# Engineering a minibinder against an NTP transferase domain-containing protein

The target is an NTP transferase domain-containing protein from Actinomycetota.

Target sequence: MTATEEIVGLVPAAGYATRLQPLASSKEVLEIRGRPVMSFLLDRMRLAGCSRIRITTRPEKTDVVEYARREGVEVVLAHPESVSDSLLAGLAGLPNDAVALVGFPDTIWEPDDGFVPLLAEIRAGADIVLGLFEVGEPERCDVVEVSPSGEVRRISVKPERAATNLTWGILAARVASLRGLAGWDEPGRYFDALAGTGTLRSLRLGGPYDDAGTPSALTRLASDRVYDETGRRDPA

Starting binder sequence: GPVRIIVEGDDEDFDDEEDVNVVIVGLTKDDYIKFLEDYRDKFPDFFEDYGDFEDMSKKELIYAIAAFISGQ

Folding the sequences together gives this model.
Amino acid sequence: MTATEEIVGLVPAAGYATRLQPLASSKEVLEIRGRPVMSFLLDRMRLAGCSRIRITTRPEKTDVVEYARREGVEVVLAHPESVSDSLLAGLAGLPNDAVALVGFPDTIWEPDDGFVPLLAEIRAGADIVLGLFEVGEPERCDVVEVSPSGEVRRISVKPERAATNLTWGILAARVASLRGLAGWDEPGRYFDALAGTGTLRSLRLGGPYDDAGTPSALTRLASDRVYDETGRRDPA
Amino acid sequence: GPVRIIVEGDDEDFDDEEDVNVVIVGLTKDDYIKFLEDYRDKFPDFFEDYGDFEDMSKKELIYAIAAFISGQ
């Protein structure tokens, strides 16, 4: 990678249907260890060398907008109808040769430098690199099948019976290649179409991956003090 | 600091500068007005010099949103 390559973090934070009641904040800014859950993703993006971060959200999610103001990051205001729409909105005006880092704002995962090896694969010629994690409920996820050499063979979106317990939880991609999300409501369907083409790679990241996407899940993770103030698992 | 505004998916695209603080995709004038009304009550000092948002042009509303989000 050249030293001048732009790296942009994209954070799809427009989940309206999961927005909590008036007492509750948007799930992306609910706190774990005194910090909004989304802040751990931003830290990991900054660790990987992002020059810019974009948070995509709806105009009515005022707490996410206020968080973005406080953090001094870029805001994408949209009414996306899918995760793919949310990501596409985040690509507006970006150069095609820039690199996008994508993570979900209601997740916590390790290693905290997990984007770094994905960037290395982009520099080695990949267009899209998926970061893979083992999960306990794969049928709720995009399930990834890989060859022994690490090549992506298939991606199944929320399959009735999961072939593996691997899901993609983060990615690095050329902006040009992410524009191919146009016409796909689920990114996993687009990535499945790219399987075996050589432009899509994956890496197993090996650390824990938790989805704090509901108030009960977030409350449990915060109450159990599973994570320290940096978003890493506390030792037992 | 400098504010760049990108607007896509409206009747006409609008791209104004290099230091992007706000991107707007697929919103209407009514969406702009609602956004600003929602924040006027929370941030009365910021909006003290603004009149009725219904009387503002689409471009004026977009610049008001960008100024608010950037903290200008």

All structures and effects on binding described here are computed predictions, not measurements.

## The paired strand and the helices

Design 1 changes the binder's V to R at position 20 and V to P at position 25. V20, in a loop, rests against target E74, while V25, in the second strand, touches target A89 and pairs its backbone with target L77. The design is predicted to bind far more weakly than the start, which remains the incumbent. No reliable bound arrangement emerges. Proline lacks an amide hydrogen and may break the strand pairing, although the arginine could also contribute.

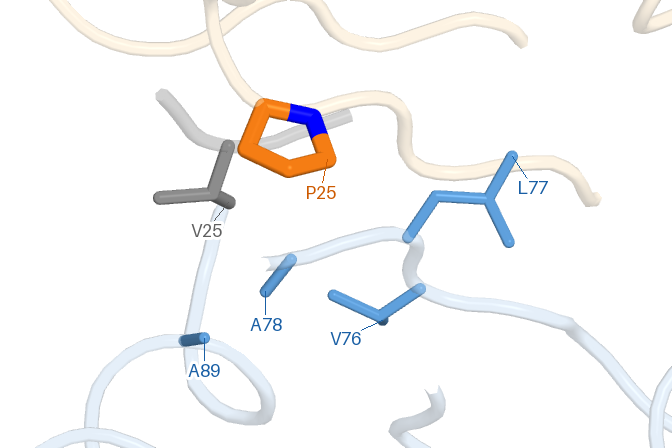
V to P at position 25, with the old side chain in gray, the new one in orange and target V76, L77, A78 and A89 in blue. Dashes in these pictures mark polar contacts in a single prediction; the text goes by what most predictions agree on, which may be fewer bonds.

Design 2 swaps I to V at position 6 and F to N at position 35. I6, in the first strand, touches target A92, and F35, in the first helix, lies against target P59, V65 and L77. The pair is predicted to impair binding and is dropped. V6 only grazes A92. N35 touches P59 and hydrogen-bonds to its backbone but misses V65 and L77, and binder Y39 loses its hydrogen bond to target T62 and its contact with E66. The new polar bond probably cannot repay the lost nonpolar packing.

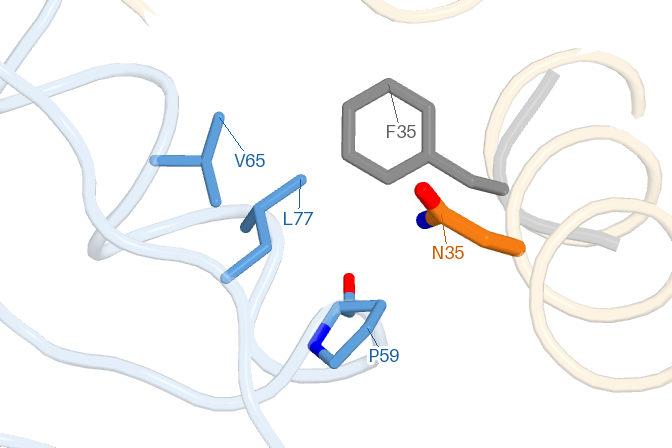
F to N at position 35, beside target P59, V65 and L77.

Design 3 makes two loop swaps, E to V at position 8 and N to V at position 21. E8 rests against target A92, and N21 shares a backbone hydrogen bond with target V75. This design is predicted to bind more tightly and becomes the incumbent. V21 keeps the backbone bond, while V8 scarcely reaches A92, so the contacts do not explain the gain. Valine's preference for an extended backbone may help at either site.

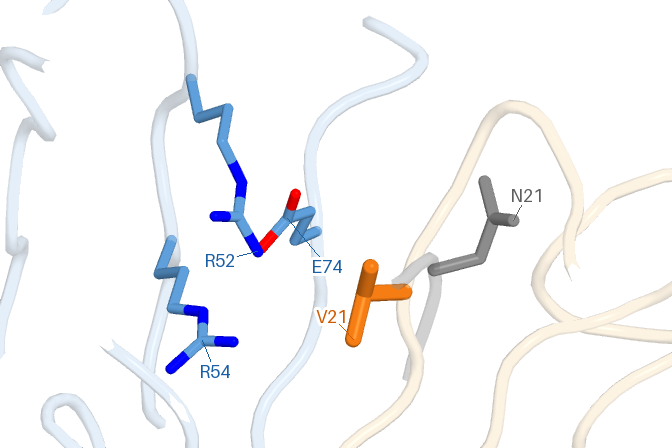
N to V at position 21, with target R52, R54 and E74.

Design 4 swaps Y to F at position 39 and F to S at position 68. Y39, in the first helix, lies against target T62, V65 and E66 and hydrogen-bonds to the T62 backbone. F68, in the second helix, meets target R69 through packing and a backbone hydrogen bond. Weaker binding is predicted, and the incumbent stands. F39 has no lasting contact and S68 only brushes R69, although binder I69 gains contact with target V65. Losing either the tyrosine hydroxyl or the ring beside R69 could account for the decline.

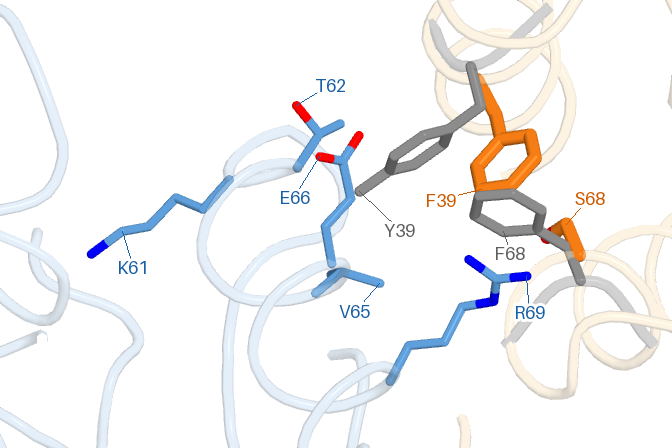
Y to F at position 39 and F to S at position 68, with target T62, V65, E66 and R69.

## The loops flanking the second strand

Design 5 changes V to L at position 21 and D to G at position 31. V21 bonds to the backbone of target V75, and D31, in the first helix, lightly touches target H79. The swaps are predicted to impair binding greatly, and neither is kept. L21 retains the bond and adds contact with target E74, but binder L27 loses its packing against target L77 and A78. Glycine may loosen the helix and the loop before it, though its effect cannot be separated from the leucine's.

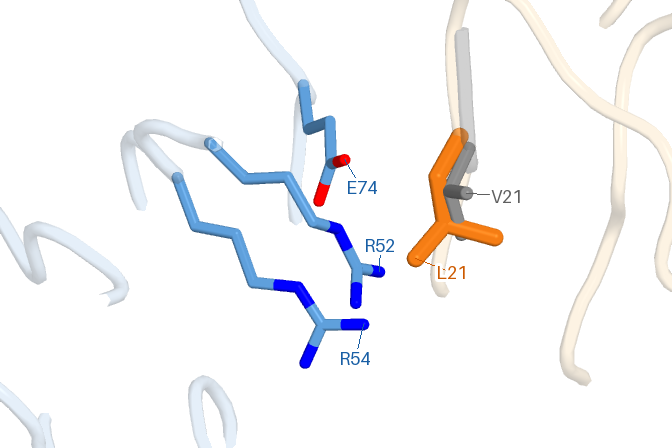
V to L at position 21, with target R52, R54 and E74.

Design 6 swaps L to K at position 27 and D to M at position 31. The loop residue L27 nestles among target P59, L77, A78 and H79, whereas D31 just reaches H79. Predicted binding is far weaker, so design 3 remains the incumbent. The binder can no longer be placed with confidence. A likely cause is the cost of putting a charged lysine in a largely nonpolar site, with the methionine's share unknown.

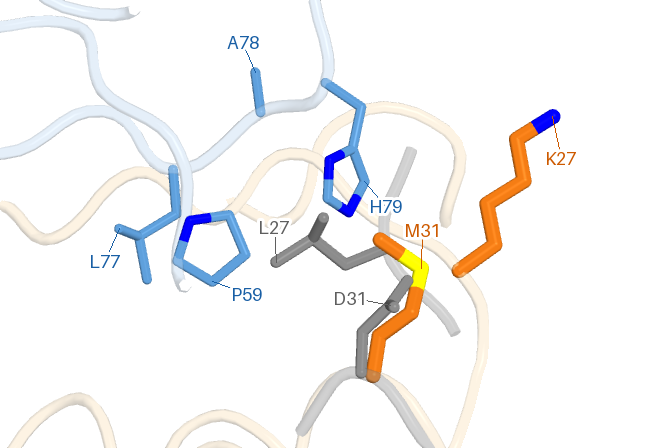
L to K at position 27 and D to M at position 31, laid onto the incumbent's pose beside target P59, L77, A78 and H79.

## The face of the first helix

Design 7 changes E to D at position 17 and Y to M at position 39. E17 sits in a loop with no persistent target contact, while Y39 touches target T62, V65 and E66 and bonds to the T62 backbone. The combination is predicted to improve binding, and both swaps pass into the new incumbent. D17 also lacks a lasting contact, M39 touches only T62, and binder F35 loses contact with target L77. These losses do not explain the gain. Flexible methionine may fit more easily than a rigid ring, but neither swap is tested alone.

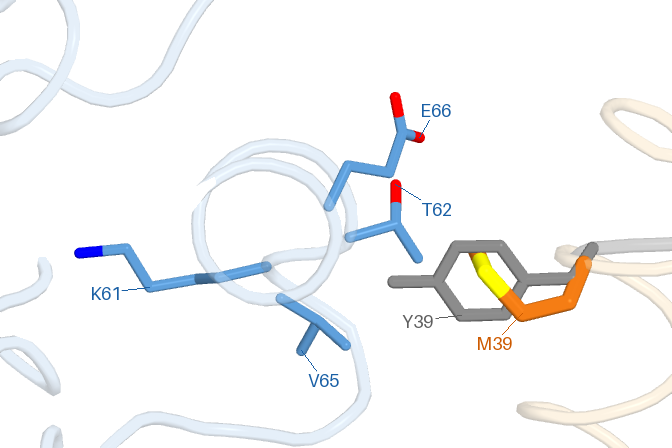
Y to M at position 39, with target K61, T62, V65 and E66.

Design 8 swaps V to A at position 20 and F to I at position 35. V20 leans on target E74, and F35 covers target P59 and V65. The design is predicted to bind much more weakly and is set aside. It yields no dependable model of the complex. Both swaps shrink side chains that contact the target, and branched isoleucine may be a poor substitute for a flat ring despite being nonpolar.

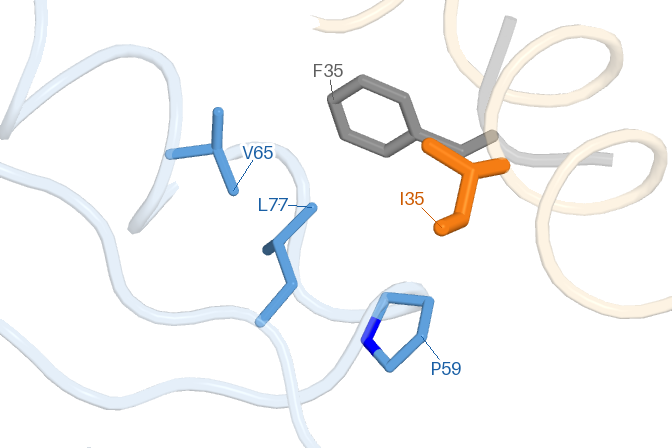
F to I at position 35, with target P59, V65 and L77.

## The entry to the second strand

Design 9 changes V to P at position 21 and V to M at position 23. In this incumbent, V21 only skims target E74 and V75. V23 pairs its backbone with target V75 and L77 and sets its side chain against V76. A large loss of binding is predicted, leaving the incumbent in place. Yet P21 touches E74 and bonds to the V75 backbone, while M23 keeps the old contacts and reaches target R54. Elsewhere, binder I69 meets target V65, and binder D31 comes close to the like-charged target E60. That repulsion, or strain from the swaps, may outweigh the added contacts.

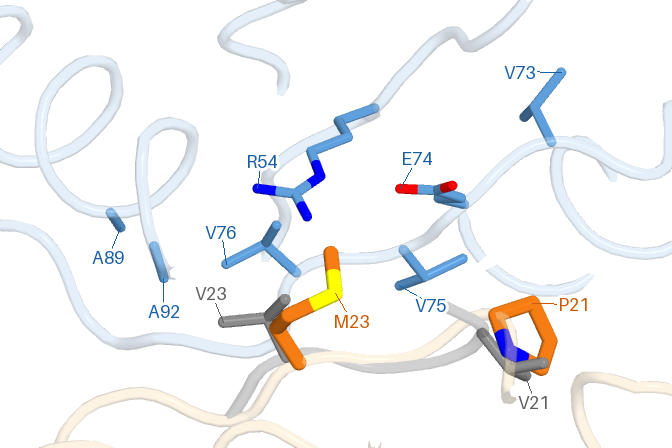
V to P at position 21 and V to M at position 23, with target residues including R54, E74, V75 and V76.

Design 10 swaps V to S at position 21 and V to A at position 22. Both valines brush target V75, and V21 also grazes E74. Predicted binding is about the same, and the incumbent is retained. S21 makes no lasting contact, A22 still brushes V75, and binder F35 regains target L77. These small replacements are probably tolerated because neither valine buries much target surface.

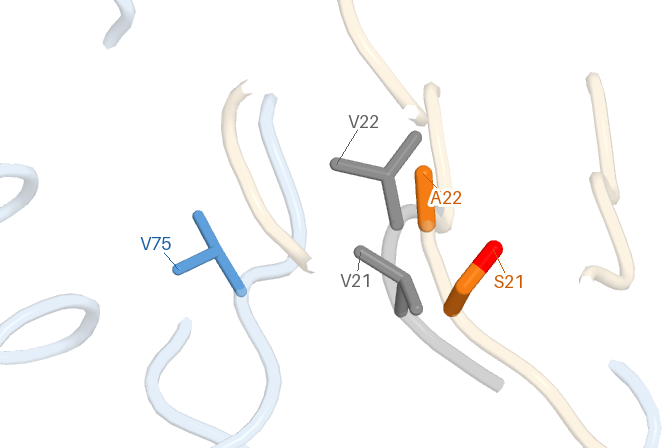
V to S at position 21 and V to A at position 22, beside target V75.

## Around target P59 and the adjoining helix

Design 11 changes L to P at position 27 and K to P at position 42. L27 sits among target P59, L77, A78 and H79. K42, in the first helix, hydrogen-bonds to target T62 and lies against E66, with which it forms a salt bridge. The pair is predicted to impair binding severely and is discarded. The binder's position becomes uncertain. Proline supplies neither leucine's reach nor lysine's charge, and it may distort the backbone at either site.

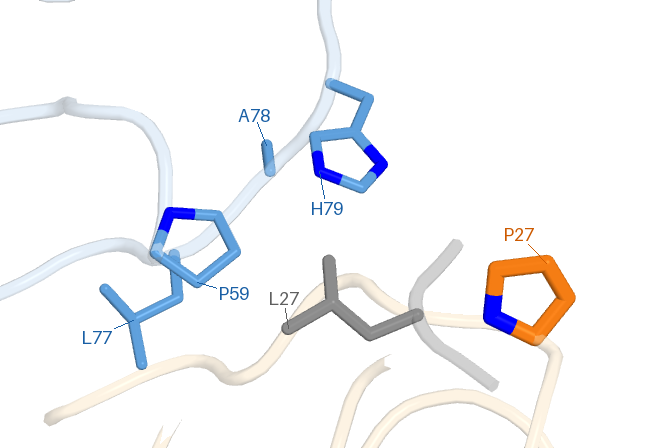
L to P at position 27, laid onto the incumbent's pose with target P59, L77, A78 and H79.

Design 12 swaps D to P at position 31 and F to Y at position 35. D31 has a glancing contact with target H79, and F35 presses against target P59 and V65. This binder is predicted to bind far more weakly, so design 7 stays the incumbent. No trustworthy pose is available to inspect. Proline may disturb the first helix, or the tyrosine hydroxyl may be poorly accommodated on the nonpolar patch.

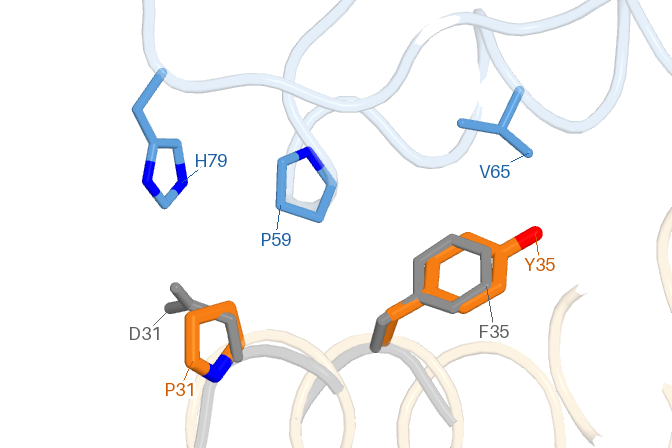
D to P at position 31 and F to Y at position 35, laid onto the incumbent's pose with target P59, V65 and H79.

## Nonpolar contacts along the strands and helices

Design 13 changes I to M at position 6 and V to I at position 25. I6 touches target A92, while V25 touches target A89 and pairs with the L77 backbone. Binding is predicted to be essentially unchanged, and the swaps are not carried forward. The old contacts persist, with M6 adding target G93, I25 adding target V76, and binder I69 meeting target V65. This surface seems to have room for somewhat longer nonpolar side chains without rewarding them.

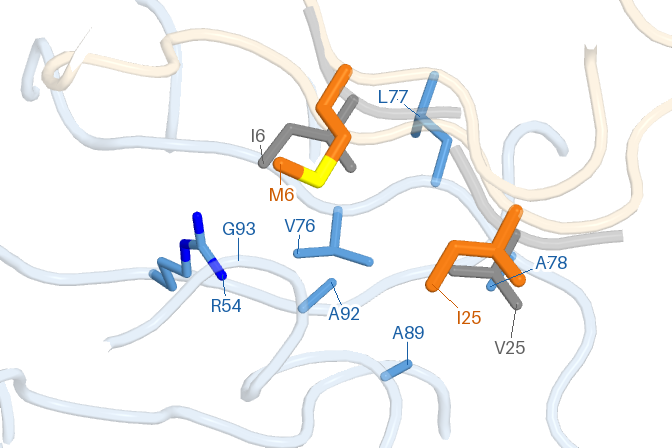
I to M at position 6 and V to I at position 25, with target residues including V76, L77, A89, A92 and G93.

Design 14 swaps I to S at position 6 and I to W at position 24. I6 rests on target A92, and I24, in the second strand, only grazes target L77. Much weaker binding is predicted, and the incumbent holds. The complex cannot be modelled reliably. Serine removes nonpolar surface beside A92, while bulky tryptophan may crowd the interface or the binder's own core.

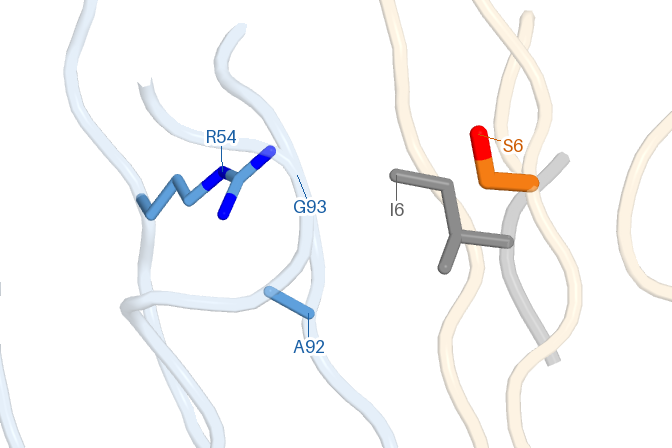
I to S at position 6, laid onto the incumbent's pose with target R54, A92 and G93.

Design 15 changes M to A at position 39 and I to V at position 65. M39 lies against target T62, and I65, in the second helix, just touches target L77. The swaps are predicted to impair binding and are not kept. A39 has no persistent contact, binder V65 still grazes L77, and binder D31 settles against target H79. The lost T62 contact is a plausible cause, though the smaller residue at position 65 could also loosen the binder's core.

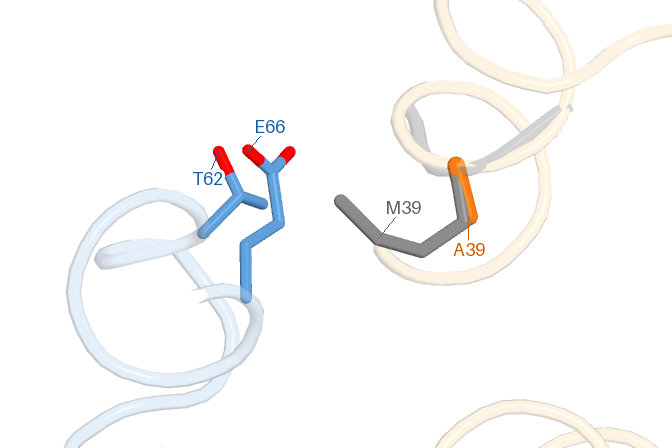
M to A at position 39, with target T62 and E66.

## The whole interface

Design 7 is the best overall and is predicted to bind far more tightly than the start. It carries E to V at position 8, E to D at position 17, N to V at position 21 and Y to M at position 39.

Final binder sequence: GPVRIIVVGDDEDFDDDEDVVVVIVGLTKDDYIKFLEDMRDKFPDFFEDYGDFEDMSKKELIYAIAAFISGQ

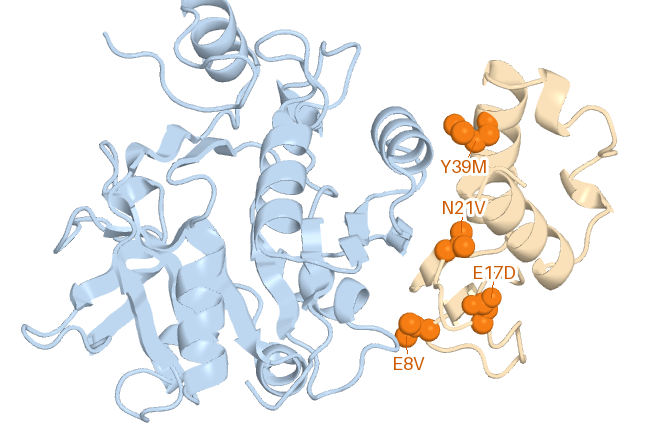
The final complex, with the target in pale blue, the binder in pale orange and the side chains that differ from the start as orange spheres.

The predictions favor a binder whose strand pairs with the backbone of target V75 and L77 through positions 23 and 25, with valine at 23 and valine or isoleucine at 25. Nonpolar side chains surround this pairing: isoleucine or methionine at 6 against target A92, valine at 20 against E74, leucine at 27 among P59, L77, A78 and H79, and phenylalanine at 35 over P59 and V65.

Along the target's helix, the favored design places methionine at 39 against T62, a positive lysine at 42 and phenylalanine at 43 beside E66, and phenylalanine at 68 against R69. Binder I69 covers target V75, although neither it nor F43 is tested by a swap.

Because the swaps come in pairs, lessons about single positions remain inferences. With that limit, the predictions argue against proline in the contacting strand, its flanking loops or the first helix, against glycine at 31, against polar or charged groups at 6, 27 and 35, and against trimming 20, 39 or 68 to very small residues. They also give no reason to add bulk along the strand, where extra contacts come with unchanged or much weaker predicted binding.